# An antibody against a mycobacterial DUF2690 protein, mutation by mutation

Let's begin with the surface that the antibody covered. On this DUF2690 domain-containing protein from Mycobacterium, it was a set of strands rich in aliphatic and aromatic side chains, with acidic residues in and around the adjoining loops.

The target sequence: MFATKFAAAAAAVTAMLAASTGVAHAEATAPVGFWTTGTGSEQLLVSQSGCSLANAAGVPTTSGPCAWNPTSRGGILTIMSSQTYRPAPVYFNVVWVNQSTITVEGDVFYRR

The starting antibody Fv: VH: EVQLVQSGAEVKKPGASVKVSCKASGYTFTDRAMHWVRQAPGQGLEWIGYINPLLGTATYRRKFQGRVTMTADTSTSTVYMELSSLRSEDTAVYYCARKHGNIFPLLALAYWGQGTLVTVSS VL: DVQVTQSPSSLSASVGDRVTITCRSSQSLDEYIFGNNLSWYLHKPGKAPQLLIYEASTRASGVPDRFSGSGSGTDFTLTISSLQPEDFATYYCQQGGYNGSTFGQGTKVEIK

This is the structural model for those sequences.
């Protein structure tokens, strides 16, 4: 399932950059940008070149190609780490709150 | 100081429902997911799912899908877990728990409630 | 789905003993940038579980240095260098990411 969606993920990453501002009635846009928890303890970067998760020091804990599978209010962000010898996909349920705020697996992230 | 305080023990009959509460303090309640974990007698710990308190939406382990409902009340900083169609196998101590906060993407649960014993007996 | 199995299921030890508990995962957890997605907990009857170790080897805040974690890939070890009276408990390993979390079956450490 997710391996076949990496080709679609490349297309989805391109679509992410095109539609970062409005809410479409059919599908939510990808959360392109730089996001942190309120304290900055956890960080998320979503871009055309891939996705990165980092700790408070800015050290990446997951990075690599990423895919977006949208729903009406959010979607599943999948990151395939390219930094490990034995990569595994990591999946995050993302929900839009507003243009500057998302939740990631129930934790609140603010656009920076 | 993060504190999670749960409701008291419950005794239920098979087929009934139980609703366990977890009141949080010491952090911004809506910033973090609340997780639920249980332990049946003689068994290990079992993750049930989490709730997003900001939106009131939840994610459940497939095994519990359809029987569990989690809700949040932001005015009281309290989450609830309701388990329906109870069976004797649901007898367990139920815990609410919150993630450590500096270990993305790991799910290491650093803060725990005191536990709520739910006994299901005929 | 990653399964984790602990060994032994129980052990008897005296105060001052060196105790070693192992956890084997069904799939490699070796992600060099994240450390390993494995945590250790201590659990006493009537009390909440306590996080001891995360990322395979990092002690949680307030955990005494007699507790250490090691390992990578499929094999992980919790070591208690000199067992204290308060260390008699059941210990759990946990493999965990947001796409699911699995606890080992537990290792009960009992007084000899």
């Amino acid at each position: 399932m997710f391996a076949t969606k990496f080709a679609a993920a490349a297309a989805a990453v391109t679509a992410m950059l095109a539609a970062s501002t409005g809410v479409a009635h059919a599908e939510a846009t990808a959360p392109v940008g730089f996001w942190t928890t309120g304290t900055g303890s956890e960080q998320l970067l979503v871009s055309q070149s891939g996705c990165s998760l980092a700790n408070a020091a800015g050290v990446p804990t997951t990075s690599g190609p990423c895919a977006w599978n949208p729903t009406s209010r959010g979607g599943i962000l999948t990151i395939m780490s390219s930094q490990t010898y034995r990569p595994a996909p990591v999946y995050f349920n993302v929900v839009w709150v507003n243009q500057s705020t998302i939740t990631v697996e129930g934790d609140v992230f603010y656009r920076r | 100081e993060v504190q999670l305080v749960q409701s008291g023990a419950e005794v239920k009959k098979p087929g009934a429902s139980v609703k366990v509460s977890c009141k949080a303090s010491g952090y911004t309640f809506t910033d973090r997911a609340m997780h639920w974990v249980r332990q049946a007698p003689g068994q290990g710990l079992e993750w049930i799912g989490y709730i997003n308190p900001l939106l009131g939406t939840a994610t459940y382990r497939r095994k519990f899908q359809g029987r569990v409902t989690m809700t949040a009340d932001t005015s009281t900083s309290t989450v609830y877990m309701e388990l329906s169609s109870l069976r004797s196998e649901d007898t367990a101590v139920y815990y609410c728990a919150r993630k450590h906060g500096n270990i993305f993407p790991l799910l290491a649960l650093a803060y725990w409630g005191q536990g709520t014993l739910v006994t299901v007996s005929s | 789905d990653v399964q984790v199995t602990q060994s032994p299921s129980s052990l008897s030890a005296s105060v001052g003993d060196r105790v070693t508990i192992t956890c084997r995962s069904s799939q490699s957890l070796d992600e060099y940038i994240f450390g390993n997605n494995l945590s250790w907990y201590l659990h006493k009857p009537g009390k909440a579980p306590q996080l001891l170790i995360y990322e395979a080897s990092t002690r949680a805040s307030g955990v005494p240095d007699r507790f250490s974690g090691s390992g990578s890939g499929t094999d992980f070890t919790l070591t208690i260098s000199s067992l204290q009276p308060e260390d008699f408990a059941t210990y759990y390993c946990q493999q965990g990411g947001y796409n699911g979390s699995t606890f080992g079956q537990g290792t009960k450490v009992e007084i000899k």

Every structure and outcome you will meet was computed, and none was confirmed by experiment. Antibody residues carry HC or LC, for heavy or light chain, and are numbered sequentially along each chain. Residues without a prefix belong to the target.

At the start, HC R32 and HC K99 formed salt bridges with E42 and D107, while HC D31 and HC A33 paired backbone to backbone with V108 and G106. HC F104, in CDR-H3, lay against the hydrophobic group of L53, F92, V104 and F109.

## HC F104D, LC Y98H and LC N99Y

The first round combined HC F104D, LC Y98H and LC N99Y, and was predicted to be severely damaging. The two original light-chain residues had only grazed the target around Y91, whereas HC F104 had covered hydrophobic side chains. A carboxylate probably suited that spot poorly, but no reliable pose emerged, and no mutation could be blamed alone.

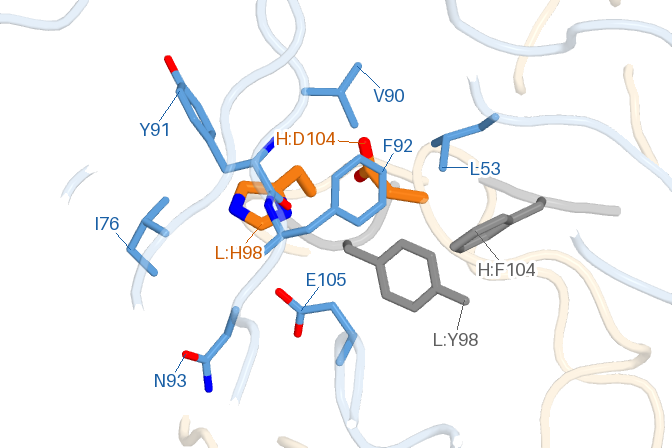
HC F104D and LC Y98H are overlaid on the earlier pose near target L53, Y91 and F92, with old side chains gray, new ones orange and target residues blue. The close-ups each come from a single predicted structure, whose polar contacts are dashed; a bond that most other predictions lack is treated as absent in the text.

## HC N102P

HC N102P, by itself, was also predicted to be highly damaging. This CDR-H3 asparagine had merely brushed S41 and N55, so its contacts did not explain the result, and the variant could not be placed with confidence. Proline restricts the backbone, which may have disturbed the loop in this setting.

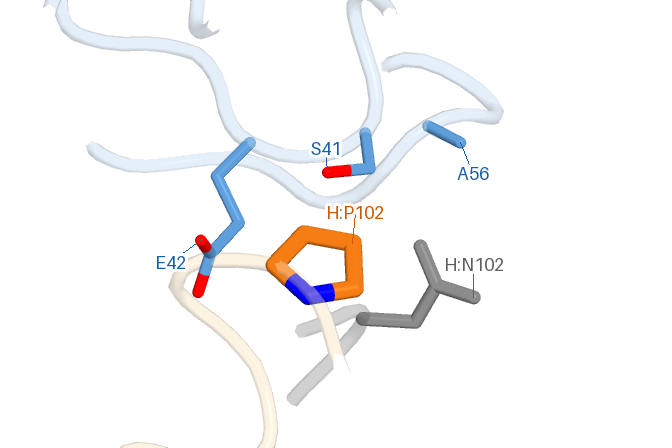
HC N102P is overlaid on the earlier pose beside target S41, E42 and A56.

## HC F104R

For HC F104R, the prediction was severe damage. The phenylalanine had packed against L53, F92, V104 and F109, and its replacement left no trustworthy pose. The starting design apparently needed a nonpolar side chain on that patch.

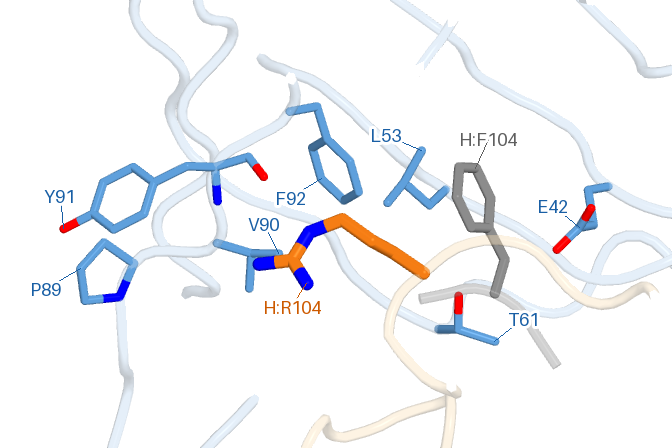
HC F104R is superimposed on the earlier pose near target E42, L53 and F92.

## HC R32G

Over in CDR-H1, HC R32G came out as strongly damaging in the prediction. Arginine had supplied a hydrogen bond to S41 and salt bridges to E42 and D107. Glycine has no side chain to meet those acids, which plausibly explains why no convincing complex formed.

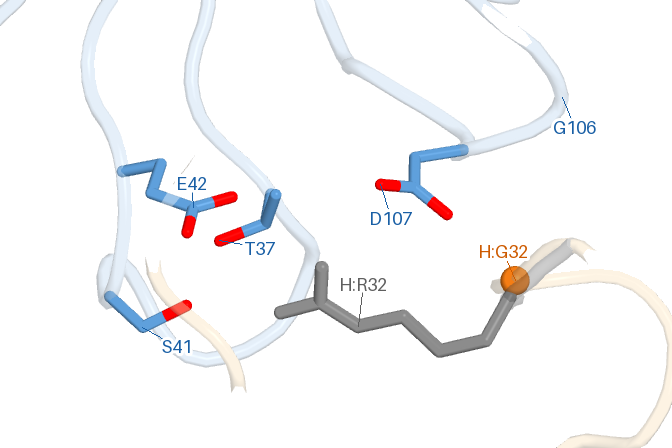
HC R32G is shown with target S41, E42 and D107.

## HC D31E, HC F104R and LC Y98F

Together, HC D31E, HC F104R and LC Y98F were predicted to be damaging. HC E31 kept the backbone bond to V108, packed against V108 and Y110, and hydrogen-bonded to Y110. LC F98 leaned on Y91. But HC R104 left the hydrophobic patch for T61, and HC K99 lost its salt bridge to E42. Those losses seemed to outweigh the gains.

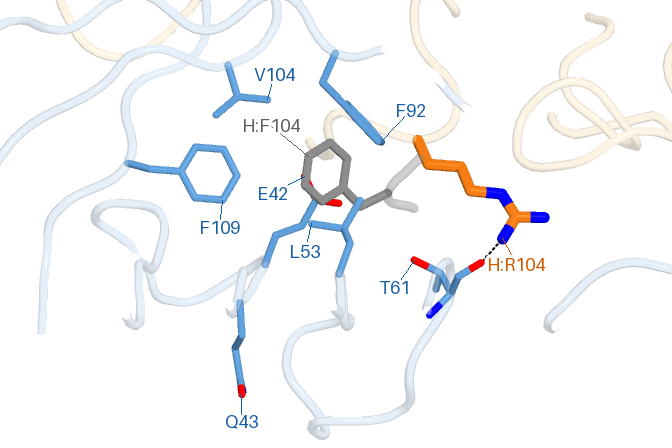
HC F104R appears among target L53, T61, F92 and F109.

## HC R32Y, HC Y50Q and HC F104R

The round with HC R32Y, HC Y50Q and HC F104R was predicted to do heavy damage. It removed the charge facing E42 and D107, the CDR-H2 tyrosine bonded to E105, and the ring on the hydrophobic patch. No dependable pose remained, and the three effects could not be separated.

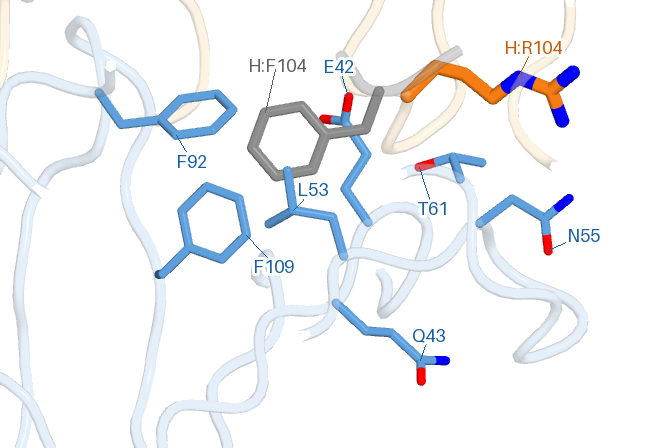
HC F104R is laid onto the earlier pose near target E42, L53 and F92.

## HC R32D

HC R32D was predicted to be very damaging. It put an acid where arginine had paired with E42 and D107, and the binding mode became uncertain. Repulsion may have contributed, but since glycine also failed, losing the arginine's interactions was the simpler shared explanation.

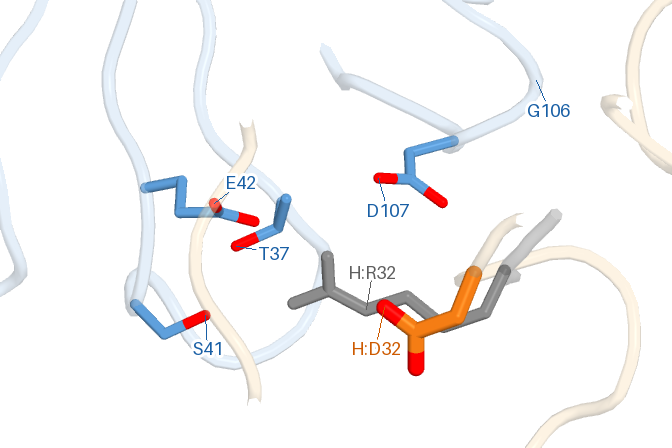
HC R32D is overlaid on the earlier pose beside target S41, E42 and D107.

## HC Y50N, HC G101W and LC E31N

Severe damage was likewise predicted for HC Y50N, HC G101W and LC E31N. HC Y50 had rested on E105 and G106, the HC G101 backbone had bonded to S41, and LC E31 had scarcely reached T84. The lost tyrosine or the bulky tryptophan could have been responsible, but there was no credible pose to inspect. The starting sequence remained the working design.

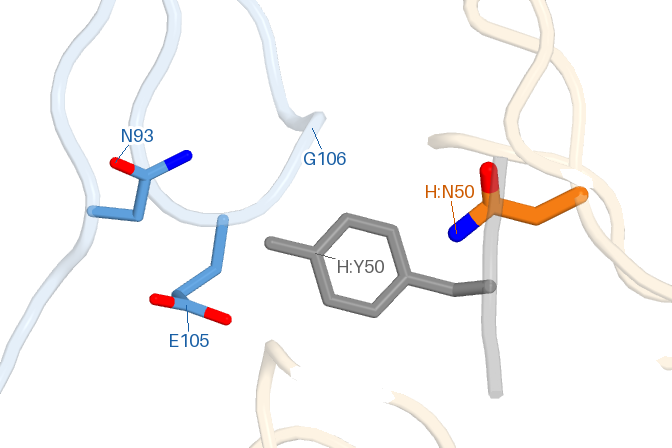
HC Y50N is shown with target N93, E105 and G106.

## HC D31E, HC G101L and HC I103L

Next came HC D31E, HC G101L and HC I103L, a combination predicted to be advantageous. Glutamate, one methylene longer than aspartate, again added packing on V108 and Y110 and a hydrogen bond to Y110. Both leucines only skimmed E42, and the bond from HC G101 to S41 disappeared. The glutamate made the most visible gain, though it was never tested alone. All three entered the working design.

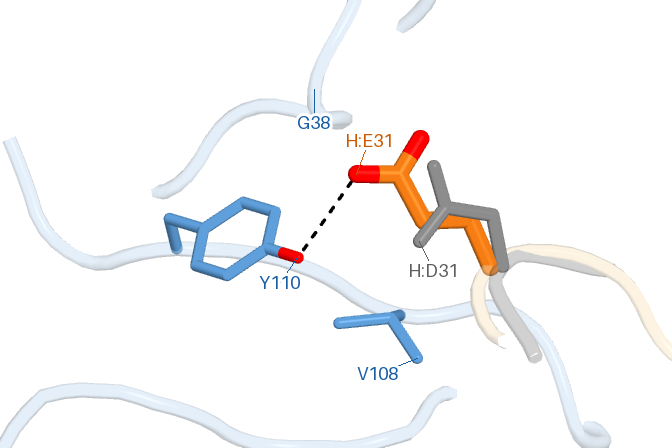
HC D31E appears beside target G38, V108 and Y110.

## HC N102P, HC L106R and LC G97R

Adding HC N102P, HC L106R and LC G97R brought a further predicted advantage. HC P102 now packed against T37, D107 and F109. From two positions that had lacked stable contacts, HC R106 lay along V90 and F92, and LC R97 bonded to the P89 backbone.

The pose shifted, bringing HC L103 onto F92 and HC F104 onto N55. HC R32 lost its links to S41 and E42, and HC Y50 its hydrogen bond to E105. Notice that this proline had been damaging on its own, so its altered neighbours or the new pose presumably accommodated it. All three mutations were carried forward.

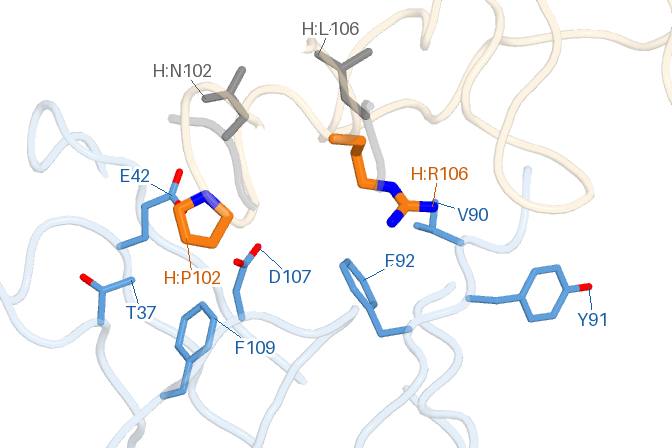
HC N102P and HC L106R are shown near target T37, V90, F92 and F109, with the old binder laid onto the new pose.

## HC T57E

HC T57E was predicted to be tolerated, leaving things about level. This CDR-H2 threonine had made no lasting contact, and glutamate gained a salt bridge with R73. Perhaps the cost of taking water from both charges offset their attraction. The mutation was not kept.

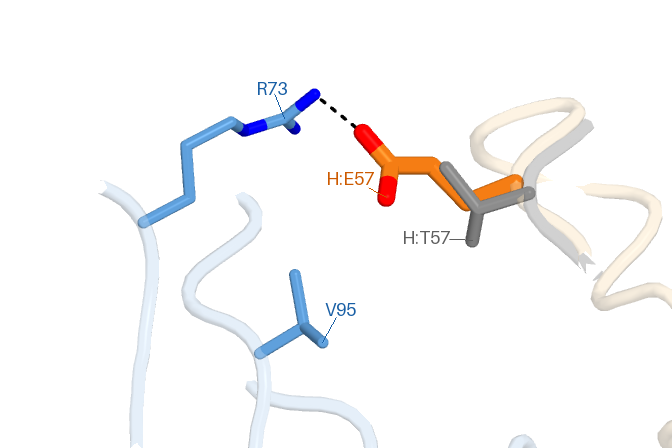
HC T57E is shown with target R73 and V95.

## LC Y32L

In CDR-L1, LC Y32L was essentially neutral in the prediction. Tyrosine had rested against S81 and Q83, and leucine touched S81, S82 and A88. One set of contacts apparently stood in for the other, and the working design kept its tyrosine.

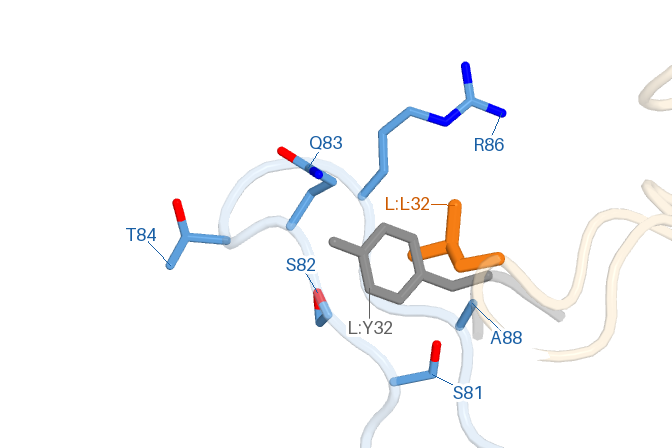
LC Y32L appears beside target S81, S82, Q83 and A88.

## HC R106F

HC R106F was predicted to be damaging. You might expect a ring to suit V90 and F92, yet phenylalanine held no persistent contact where arginine had packed against both. HC F104 also lost its backbone bond to E42, and gains elsewhere, including HC L103 on L53, evidently did not compensate.

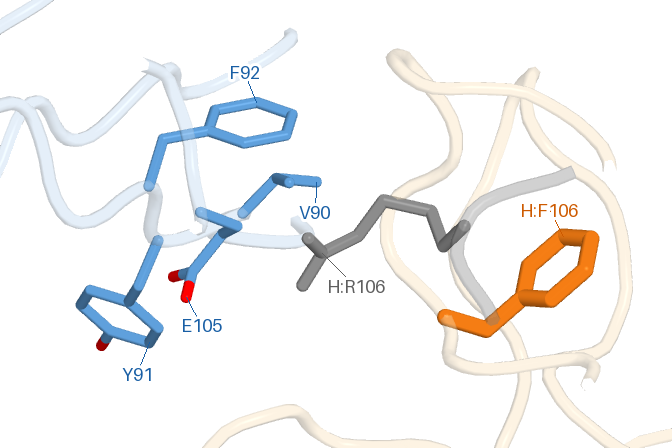
HC R106F is shown near target V90, Y91 and F92.

## HC R106I

With HC R106I, the predicted damage was severe. Isoleucine also failed to engage the target, and the pose moved. HC F104 returned to F92 and F109, but HC P102 left T37 and F109, and HC L103 lost its backbone bond to E42. Both substitutions suggested that arginine's long, flexible side chain helped position the loop, and it stayed.

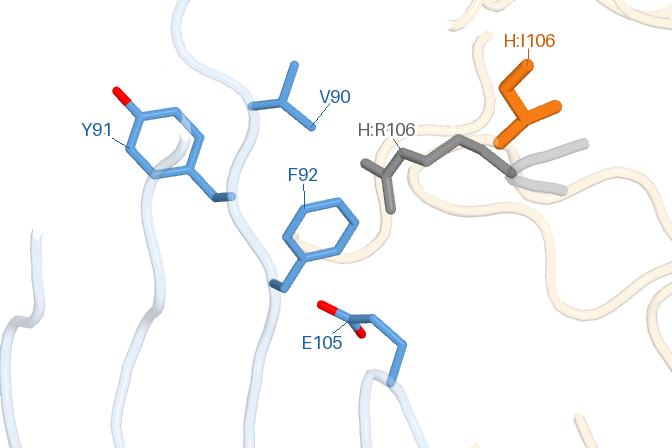
HC R106I is shown near target V90, F92 and E105.

## HC F104R

HC F104R, now made on the updated working design, was predicted to be advantageous and was kept. The phenylalanine had by then moved to L53, A54 and N55. Arginine preserved the backbone bond to E42 and added a hydrogen bond to the T61 backbone. Bonds from HC Y50 to E105 and HC N52 to T103 returned, while LC R97 lost its bond to P89.

Why the reversal? In this variant HC L103 covered L44, L53, F92, V104 and F109. It had probably taken over the hydrophobic role, freeing its neighbour to be polar.

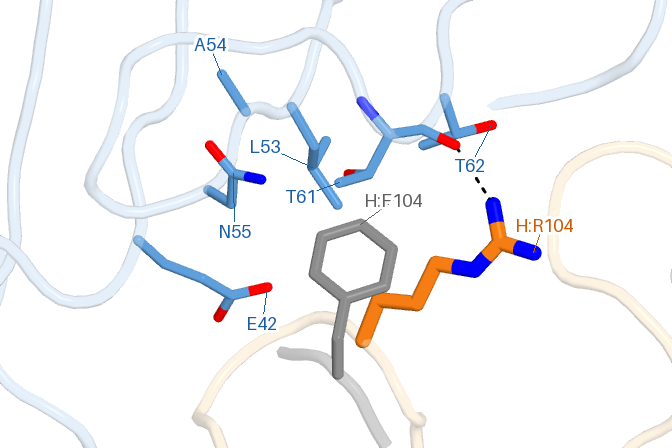
HC F104R appears among target E42, L53, N55 and T61.

## The resulting design and what the target wanted

That last variant was the best overall, with a large predicted advantage over the start. It carried HC D31E, HC G101L, HC N102P, HC I103L, HC F104R, HC L106R and LC G97R.

Its sequence: VH: EVQLVQSGAEVKKPGASVKVSCKASGYTFTERAMHWVRQAPGQGLEWIGYINPLLGTATYRRKFQGRVTMTADTSTSTVYMELSSLRSEDTAVYYCARKHLPLRPRLALAYWGQGTLVTVSS VL: DVQVTQSPSSLSASVGDRVTITCRSSQSLDEYIFGNNLSWYLHKPGKAPQLLIYEASTRASGVPDRFSGSGSGTDFTLTISSLQPEDFATYYCQQGRYNGSTFGQGTKVEIK

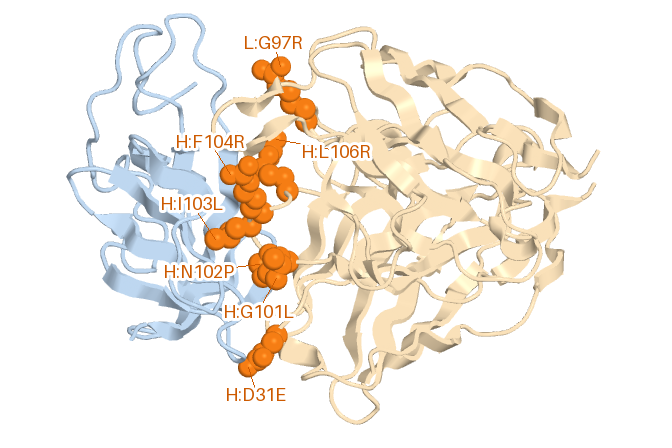
The whole final complex is shown with the target pale blue, the binder pale orange and side chains that differ from the start as orange spheres.

So what should you take away? The predictions favored nonpolar cover for L53, F92, V104 and F109, supplied first by HC F104 and finally by HC L103. They also favored positive charge near D107, from HC R32 and HC K99, and a long arginine at HC 106 across V90 and F92. Around this core, the best model had backbone pairing from HC E31 and HC A33, a glutamate reaching Y110, hydrogen bonds from HC Y50 and HC N52, and hydrophobic packing from HC L54, HC L55 and LC F34.

They disfavored replacing HC R32, swapping HC R106 for phenylalanine or isoleucine, and putting charge at HC 104 before another residue could cover the hydrophobic patch. An added salt bridge to R73 brought no clear predicted gain. Because HC P102 and HC R104 appeared in favored designs only after their loop had changed, a rejected mutation can deserve another look in new surroundings.